User: The target is ADP-ribosylation factor-like protein 2-binding protein from Polyphaga: MCKNQSVINCDIVIGYIEEIIMDTTFVEILTSFMEKYWKHFDSDEENKLIYSDIFYSYQETIEKYIEKKLMEKIDNFSMKNFEEELIERRTELDGEIFEILATFSDFLEFKEMFLDYKRMKEGSSIDFSEDLLVKKCAPDTVQ

The starting design is a 94-residue minibinder: SMSYEEFRAKYSFEPFVEKLREFRRRYRRGEVRLETREEAELLLALREFERLEAEGMSTEEALRVAHRRYRRRGLRRYLRRRLGLPPAAIFLRQ

How does it sit on the target?

Expert: The binder's fourth helix lays Leu75, Leu79 and Leu83 against a hydrophobic patch that includes target Ile21, Met22, Phe26, Leu30 and Phe104, while its arginines pair with surrounding acidic residues. From the first helix, binder Tyr4 and Phe7 also reach target Met22. A loop carrying binder Leu85 and Pro86 crosses target Asp116, then leads into a short strand that pairs with the backbone around target Lys135.

Nothing here is measured in a lab: the structures are computed, and each effect is judged by how a model rates the predicted interface. Each candidate is compared with the parent, the best design so far.

User: What happens with binder Tyr78 to Phe and Arg82 to Gln?

Expert: Both sit in the fourth helix. Tyr78 rests on target Met22, while Arg82 touches target Val27 and hydrogen bonds to Thr24 and the Met22 backbone. The prediction is essentially unchanged, so the parent stays. The nonpolar contacts survive, but the arginine's hydrogen bonds and the strand pairing disappear, suggesting that these bonds are dispensable here.

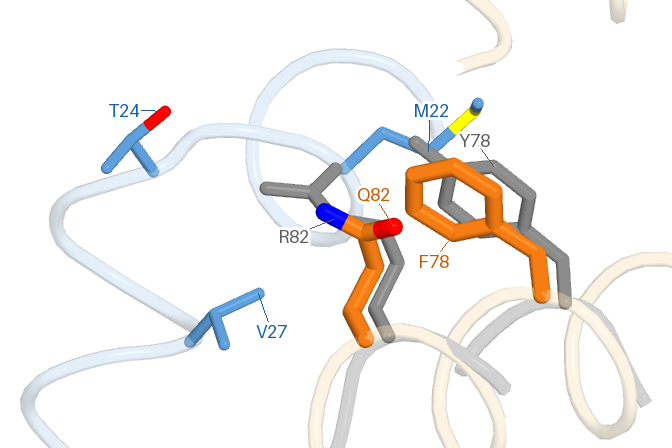
Arg82 to Gln and Tyr78 to Phe are shown with old side chains gray, new ones orange, and target Met22, Thr24 and Val27 blue. Only one of the repeated predictions is pictured each time, with dashes for its possible hydrogen bonds; a bond that most other predictions lack is treated as absent in the text.

User: And Pro86 to Ala?

Expert: This loop proline nestles against target Asp116, Ile126 and Phe128. The candidate is expected to be a far weaker binder. It cannot be placed reliably on the target, so its contacts are unknown. The ring probably both fills space and holds the loop in shape.

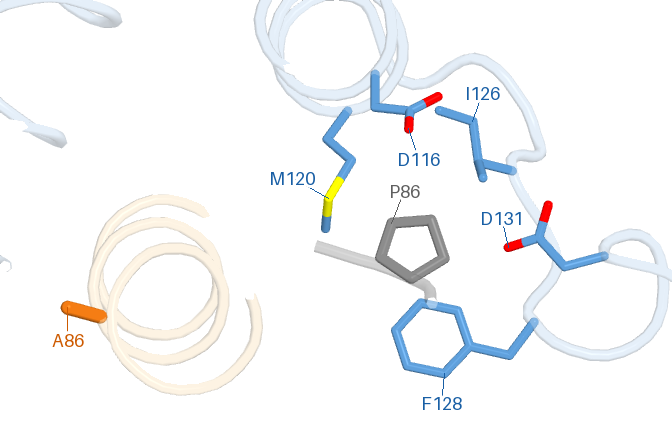
Pro86 to Ala is overlaid on the parent's pose, near target Asp116, Ile126 and Phe128.

User: How about Leu83 to Val with Phe91 to Glu?

Expert: Leu83, in the fourth helix, meets target Leu30, Thr31 and Met34; Phe91, in the strand, lies against target Lys135. The pair comes out behind in the prediction. Valine loses target Thr31, glutamate shifts to target Lys136, and some strand pairing goes. Reduced hydrophobic coverage at either site could be responsible.

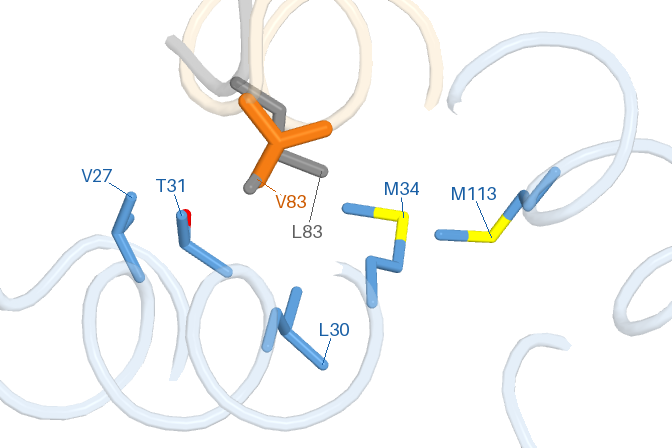
Leu83 to Val appears beside target Leu30, Thr31 and Met34.

User: What does Ala89 to Lys do?

Expert: This loop alanine has no consistent partner on the target. Predicted binding stays level, and the parent is kept. Lysine only grazes target Glu112, apparently too little for a useful charge pair, and contacts with target Val134 and Lys136 drop away elsewhere.

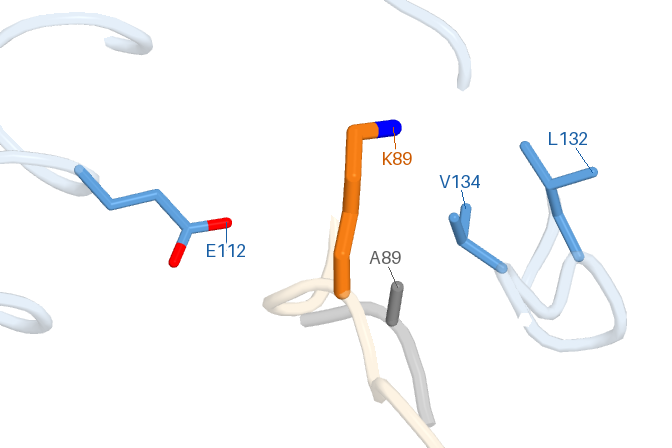
Ala89 to Lys is drawn with target Glu112, Leu132 and Val134.

User: What about Tyr78 to Ala with Phe91 to Tyr?

Expert: The old rings lean on target Met22 and Lys135, respectively. This is a predicted gain, and the candidate becomes the parent. Ala78 hardly reaches target Met22, while Tyr91 keeps target Lys135 and adds Cys137. Binder Leu79, Arg82 and Leu83 pick up contacts, though some hydrogen bonds go. The helix may settle better without the bulky ring, but neither substitution can be credited alone.

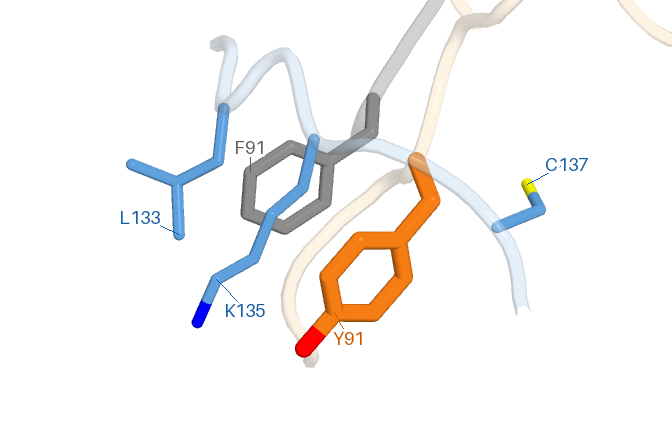
Phe91 to Tyr is shown near target Leu133, Lys135 and Cys137.

User: And Ala88 to Leu together with Leu92 to Ile?

Expert: Ala88, in the loop, lacks a steady contact, and Leu92, in the strand, touches target Val134. The candidate roughly ties in the prediction, so neither substitution is kept. Leu88 reaches target Glu112, and Ile92 makes backbone hydrogen bonds with target Lys135 and Cys137. The two effects may be small, or may offset each other.

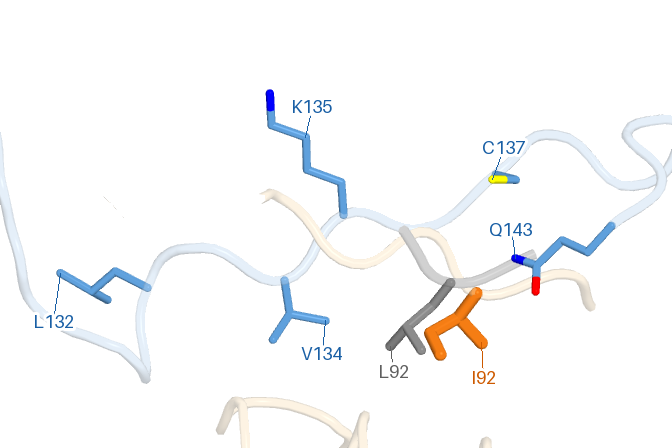
Leu92 to Ile appears alongside target Val134, Lys135 and Cys137.

User: How does Arg37 to Tyr fare?

Expert: From the third helix, Arg37 just brushes target Glu130 and Asp131. No real change in binding is predicted, and the parent stands. Tyrosine lies along target Asp131, Leu132 and Leu133 and hydrogen bonds to the target backbone at Glu130 and Leu133. Extra contact with this loop seems to bring little by itself.

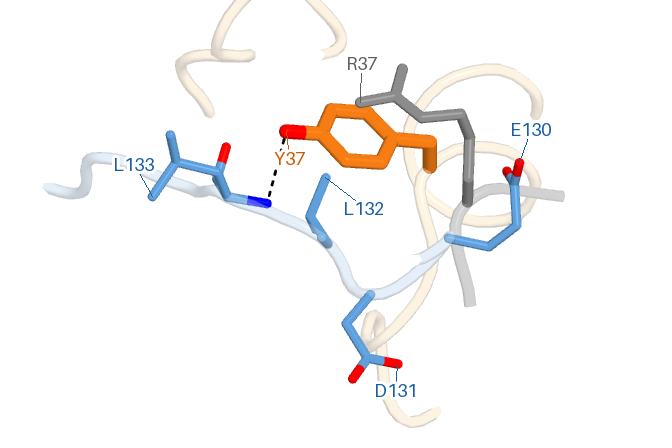
Arg37 to Tyr is shown by the target stretch from Glu130 to Leu133.

User: What about Leu79 to Asn?

Expert: Leu79 points from the fourth helix into target Ile21, Phe26, Leu30 and Phe104. The predicted loss is large, and no dependable bound arrangement emerges. A polar amide is probably costly to bury among side chains that offer it no hydrogen bonds.

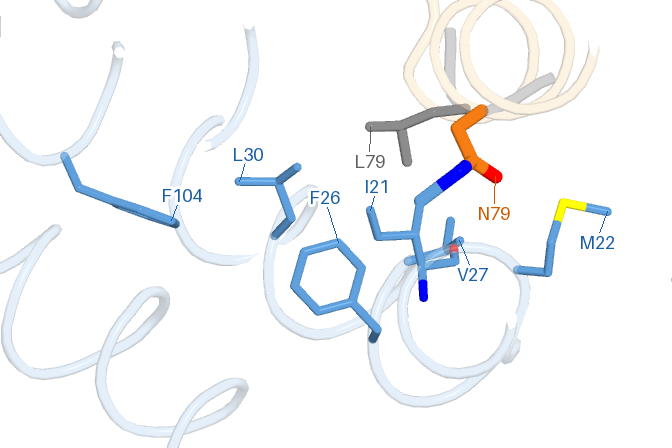
Leu79 to Asn is drawn among target Ile21, Phe26, Leu30 and Phe104.

User: And Glu61 to Arg?

Expert: Glu61 sits earlier in that helix, with no lasting target contact. The substitution is predicted to boost binding and joins the parent. Arginine only skims target Thr91, so direct contacts do not explain the result. Reversing the charge may suit the acidic surface around target Asp94.

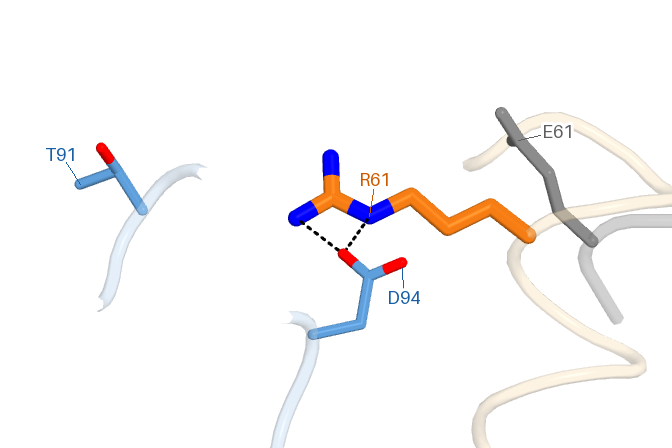
Glu61 to Arg appears with target Thr91 and Asp94.

User: What follows from Pro87 to Leu?

Expert: This loop proline rests against target Leu133. The candidate comes out far behind in the prediction, with its placement too uncertain to read contacts from. Proline's restricted backbone may be what steers the following strand toward the target.

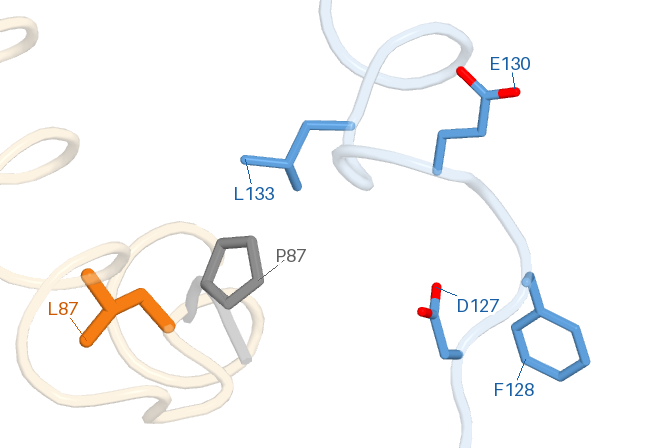
Pro87 to Leu is shown near target Phe128, Glu130 and Leu133.

User: What about Ala88 to Leu on its own?

Expert: In this parent, the loop alanine makes only glancing contact with target Leu133. The candidate is expected to be a stronger binder and takes over as parent. Leucine lies against target Glu109 and Glu112, plausibly covering their nonpolar stems, and binder Leu92 gains contact with target Val134. The earlier tie could reflect the accompanying Ile92 or the different parent.

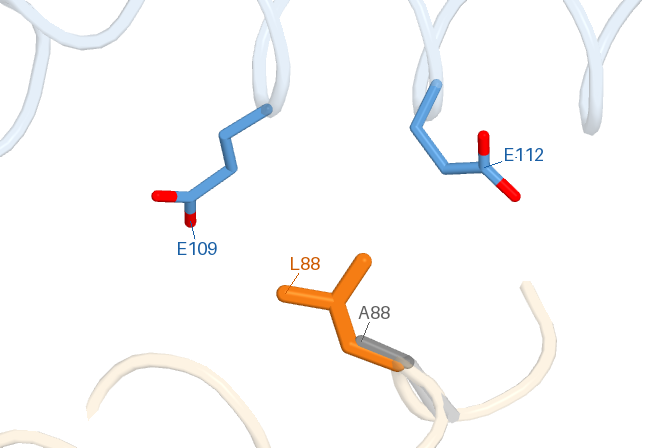
Ala88 to Leu is drawn beside target Glu109 and Glu112.

User: And Gly84 to Ala?

Expert: Gly84, just past the fourth helix, lightly touches target Met120 and Phe128. Alanine is predicted to diminish binding. It keeps the same faint contacts, while binder Arg76 loses its hydrogen bond to the target Thr103 backbone. Glycine may permit a turn that alanine strains.

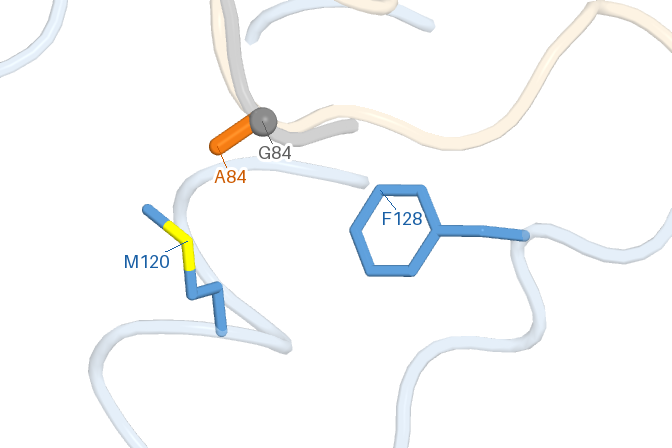
Gly84 to Ala appears next to target Met120 and Phe128.

User: How about Arg80 to Leu with Ala89 to Phe?

Expert: Arg80, in the fourth helix, forms a salt bridge with target Asp116, and Ala89 grazes target Leu133 from the loop. Together they bring a large predicted loss. Leu80 meets target Met113, and Phe89 meets target Leu133 and Lys135. The missing salt bridge is a plausible cause, though the bulky ring could also disturb the loop.

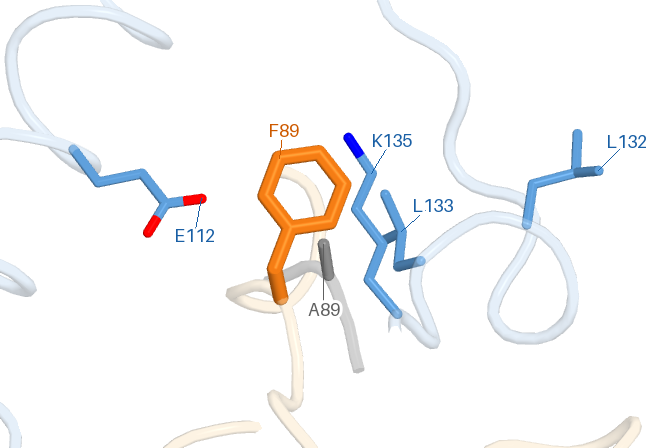
Ala89 to Phe is shown with target Glu112, Leu133 and Lys135.

User: What do Glu35 to Ile and Arg82 to Leu do?

Expert: Glu35, in a loop, scarcely reaches target Leu132. Arg82 contacts target Met22 and Val27 and hydrogen bonds to that methionine's backbone. A weaker binder is expected. Ile35 gains a backbone bond with target Leu132, while Leu82 keeps both neighbors without the hydrogen bond. The Gln82 candidate also lacks that bond yet holds level, so its absence alone is a doubtful explanation.

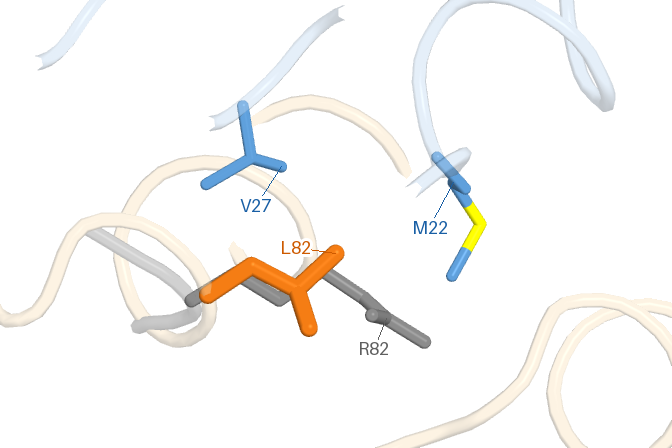
Arg82 to Leu is drawn against target Met22 and Val27.

User: And Arg81 to Glu?

Expert: Arg81 reaches from the fourth helix to form a salt bridge with target Glu130. The prediction hardly moves, so the parent remains. Glutamate finds no regular partner, which suggests that this bridge contributes little, perhaps because binder Arg77 also pairs with target Glu130.

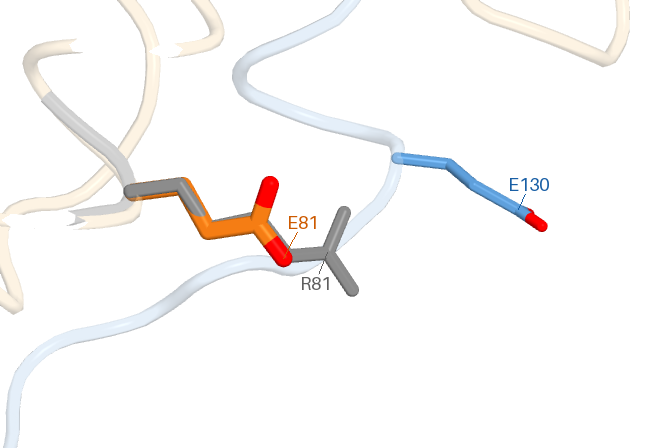
Arg81 to Glu appears with target Glu130.

User: What about Arg68 to Gln?

Expert: In the same helix, Arg68 forms salt bridges with target Asp94 and Glu99 and lies across target Gly95 and Glu96. This candidate falls behind in the prediction. Glutamine hydrogen bonds to target Glu96, but the bridges are gone. A neutral amide probably suits this acidic cluster less well than a positive charge.

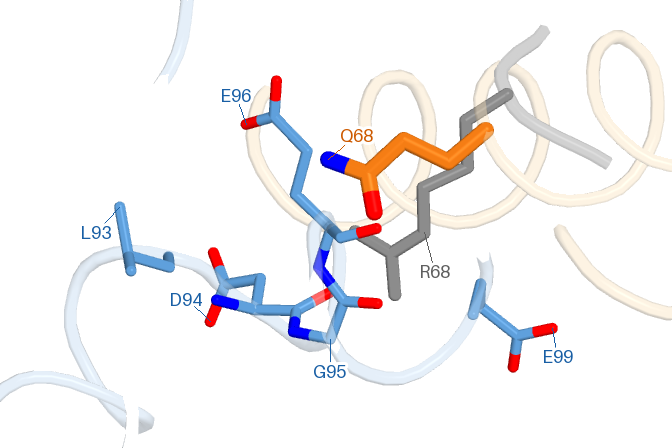
Arg68 to Gln is shown among target Asp94, Gly95, Glu96 and Glu99.

User: How does Arg37 to Lys with Leu79 to Phe turn out?

Expert: Arg37 skirts the target loop from Glu130 to Leu133, while Leu79 sits among target Ile21, Phe26, Leu30 and Phe104. The pair is predicted to diminish binding sharply. Lys37 touches target Leu132, and Phe79 stays in the patch but loses target Phe104. Since position 37 tolerates tyrosine, an ill-fitting ring at 79 is the likelier cause, though it is not tested alone.

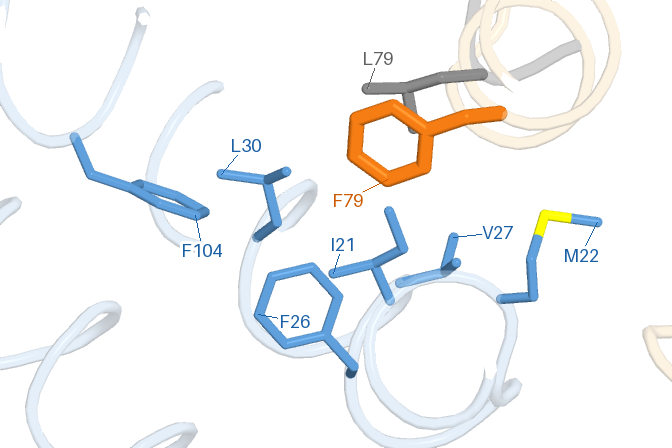
Leu79 to Phe is drawn with target Ile21, Phe26, Leu30 and Phe104.

User: And Leu88 to Gly?

Expert: This loop leucine covers target Glu109 and Glu112. The result is a predicted loss. Glycine makes only marginal contact with target Glu112 and Leu133. With alanine also trailing leucine, side-chain bulk appears useful here, and glycine may loosen the loop as well.

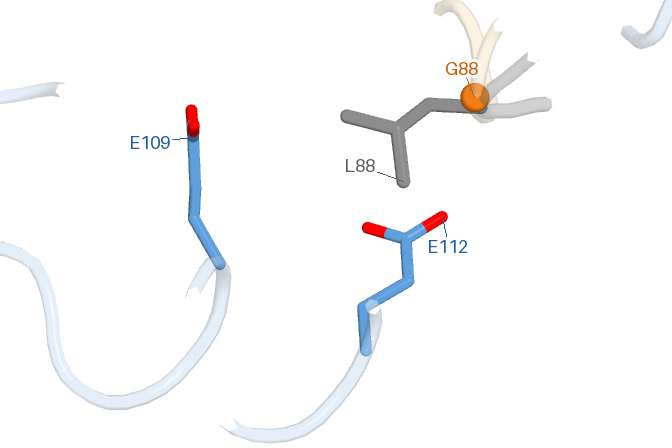
Leu88 to Gly appears beside target Glu109 and Glu112.

User: What happens with Tyr4 to Phe?

Expert: Tyr4, in the first helix, lies against target Glu18, Glu19 and Met22 and hydrogen bonds to target Glu18 and the Gly15 backbone. The candidate is expected to be a weaker binder. Phenylalanine keeps the ring contacts but loses those bonds, pointing to the hydroxyl as the useful feature.

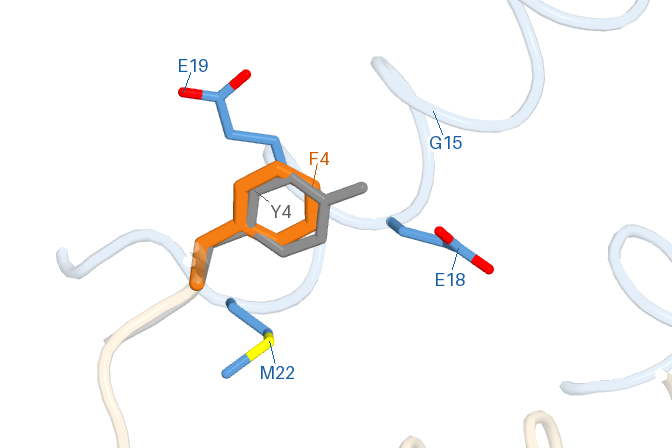
Tyr4 to Phe is shown near target Gly15, Glu18, Glu19 and Met22.

User: Which design is best overall?

Expert: It carries Glu61 to Arg, Tyr78 to Ala, Ala88 to Leu and Phe91 to Tyr. It comes out far ahead of the start in the prediction, with a confidently modelled interface. Its sequence is: SMSYEEFRAKYSFEPFVEKLREFRRRYRRGEVRLETREEAELLLALREFERLEAEGMSTERALRVAHRRYRRRGLRRALRRRLGLPPLAIYLRQ

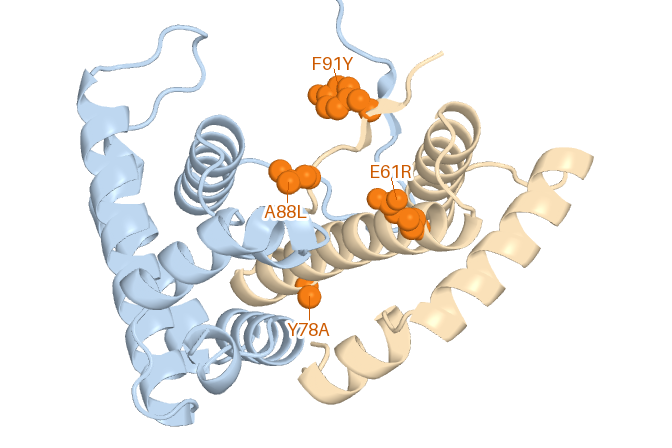
The whole final complex shows the target in pale blue, the binder in pale orange, and side chains that differ from the start as orange spheres.

User: What does this target want from a binder?

Expert: The predictions favor a helix with leucines facing the target's hydrophobic patch. Binder Leu79 is the clearest case: a polar replacement fares badly, as does a candidate with an aromatic one. Binder Leu75, Leu83 and Leu85 extend the nonpolar contact, though none is tested alone.

Around that center, they favor positive charge toward the target's acidic residues, at binder Arg68, Arg61 and probably Arg80, while the salt bridge from Arg81 seems optional. Binder position 4 does better with tyrosine's hydroxyl than with a bare ring.

In the binder's loop, they favor Gly84, Pro86 and Pro87, probably for shape as well as contact, and leucine over a small residue at 88. Ala78 and Tyr91 are supported only as a pair. They argue against replacing either proline, neutralizing Arg68, or assuming that more contact with the target's loop around Leu132 means stronger predicted binding.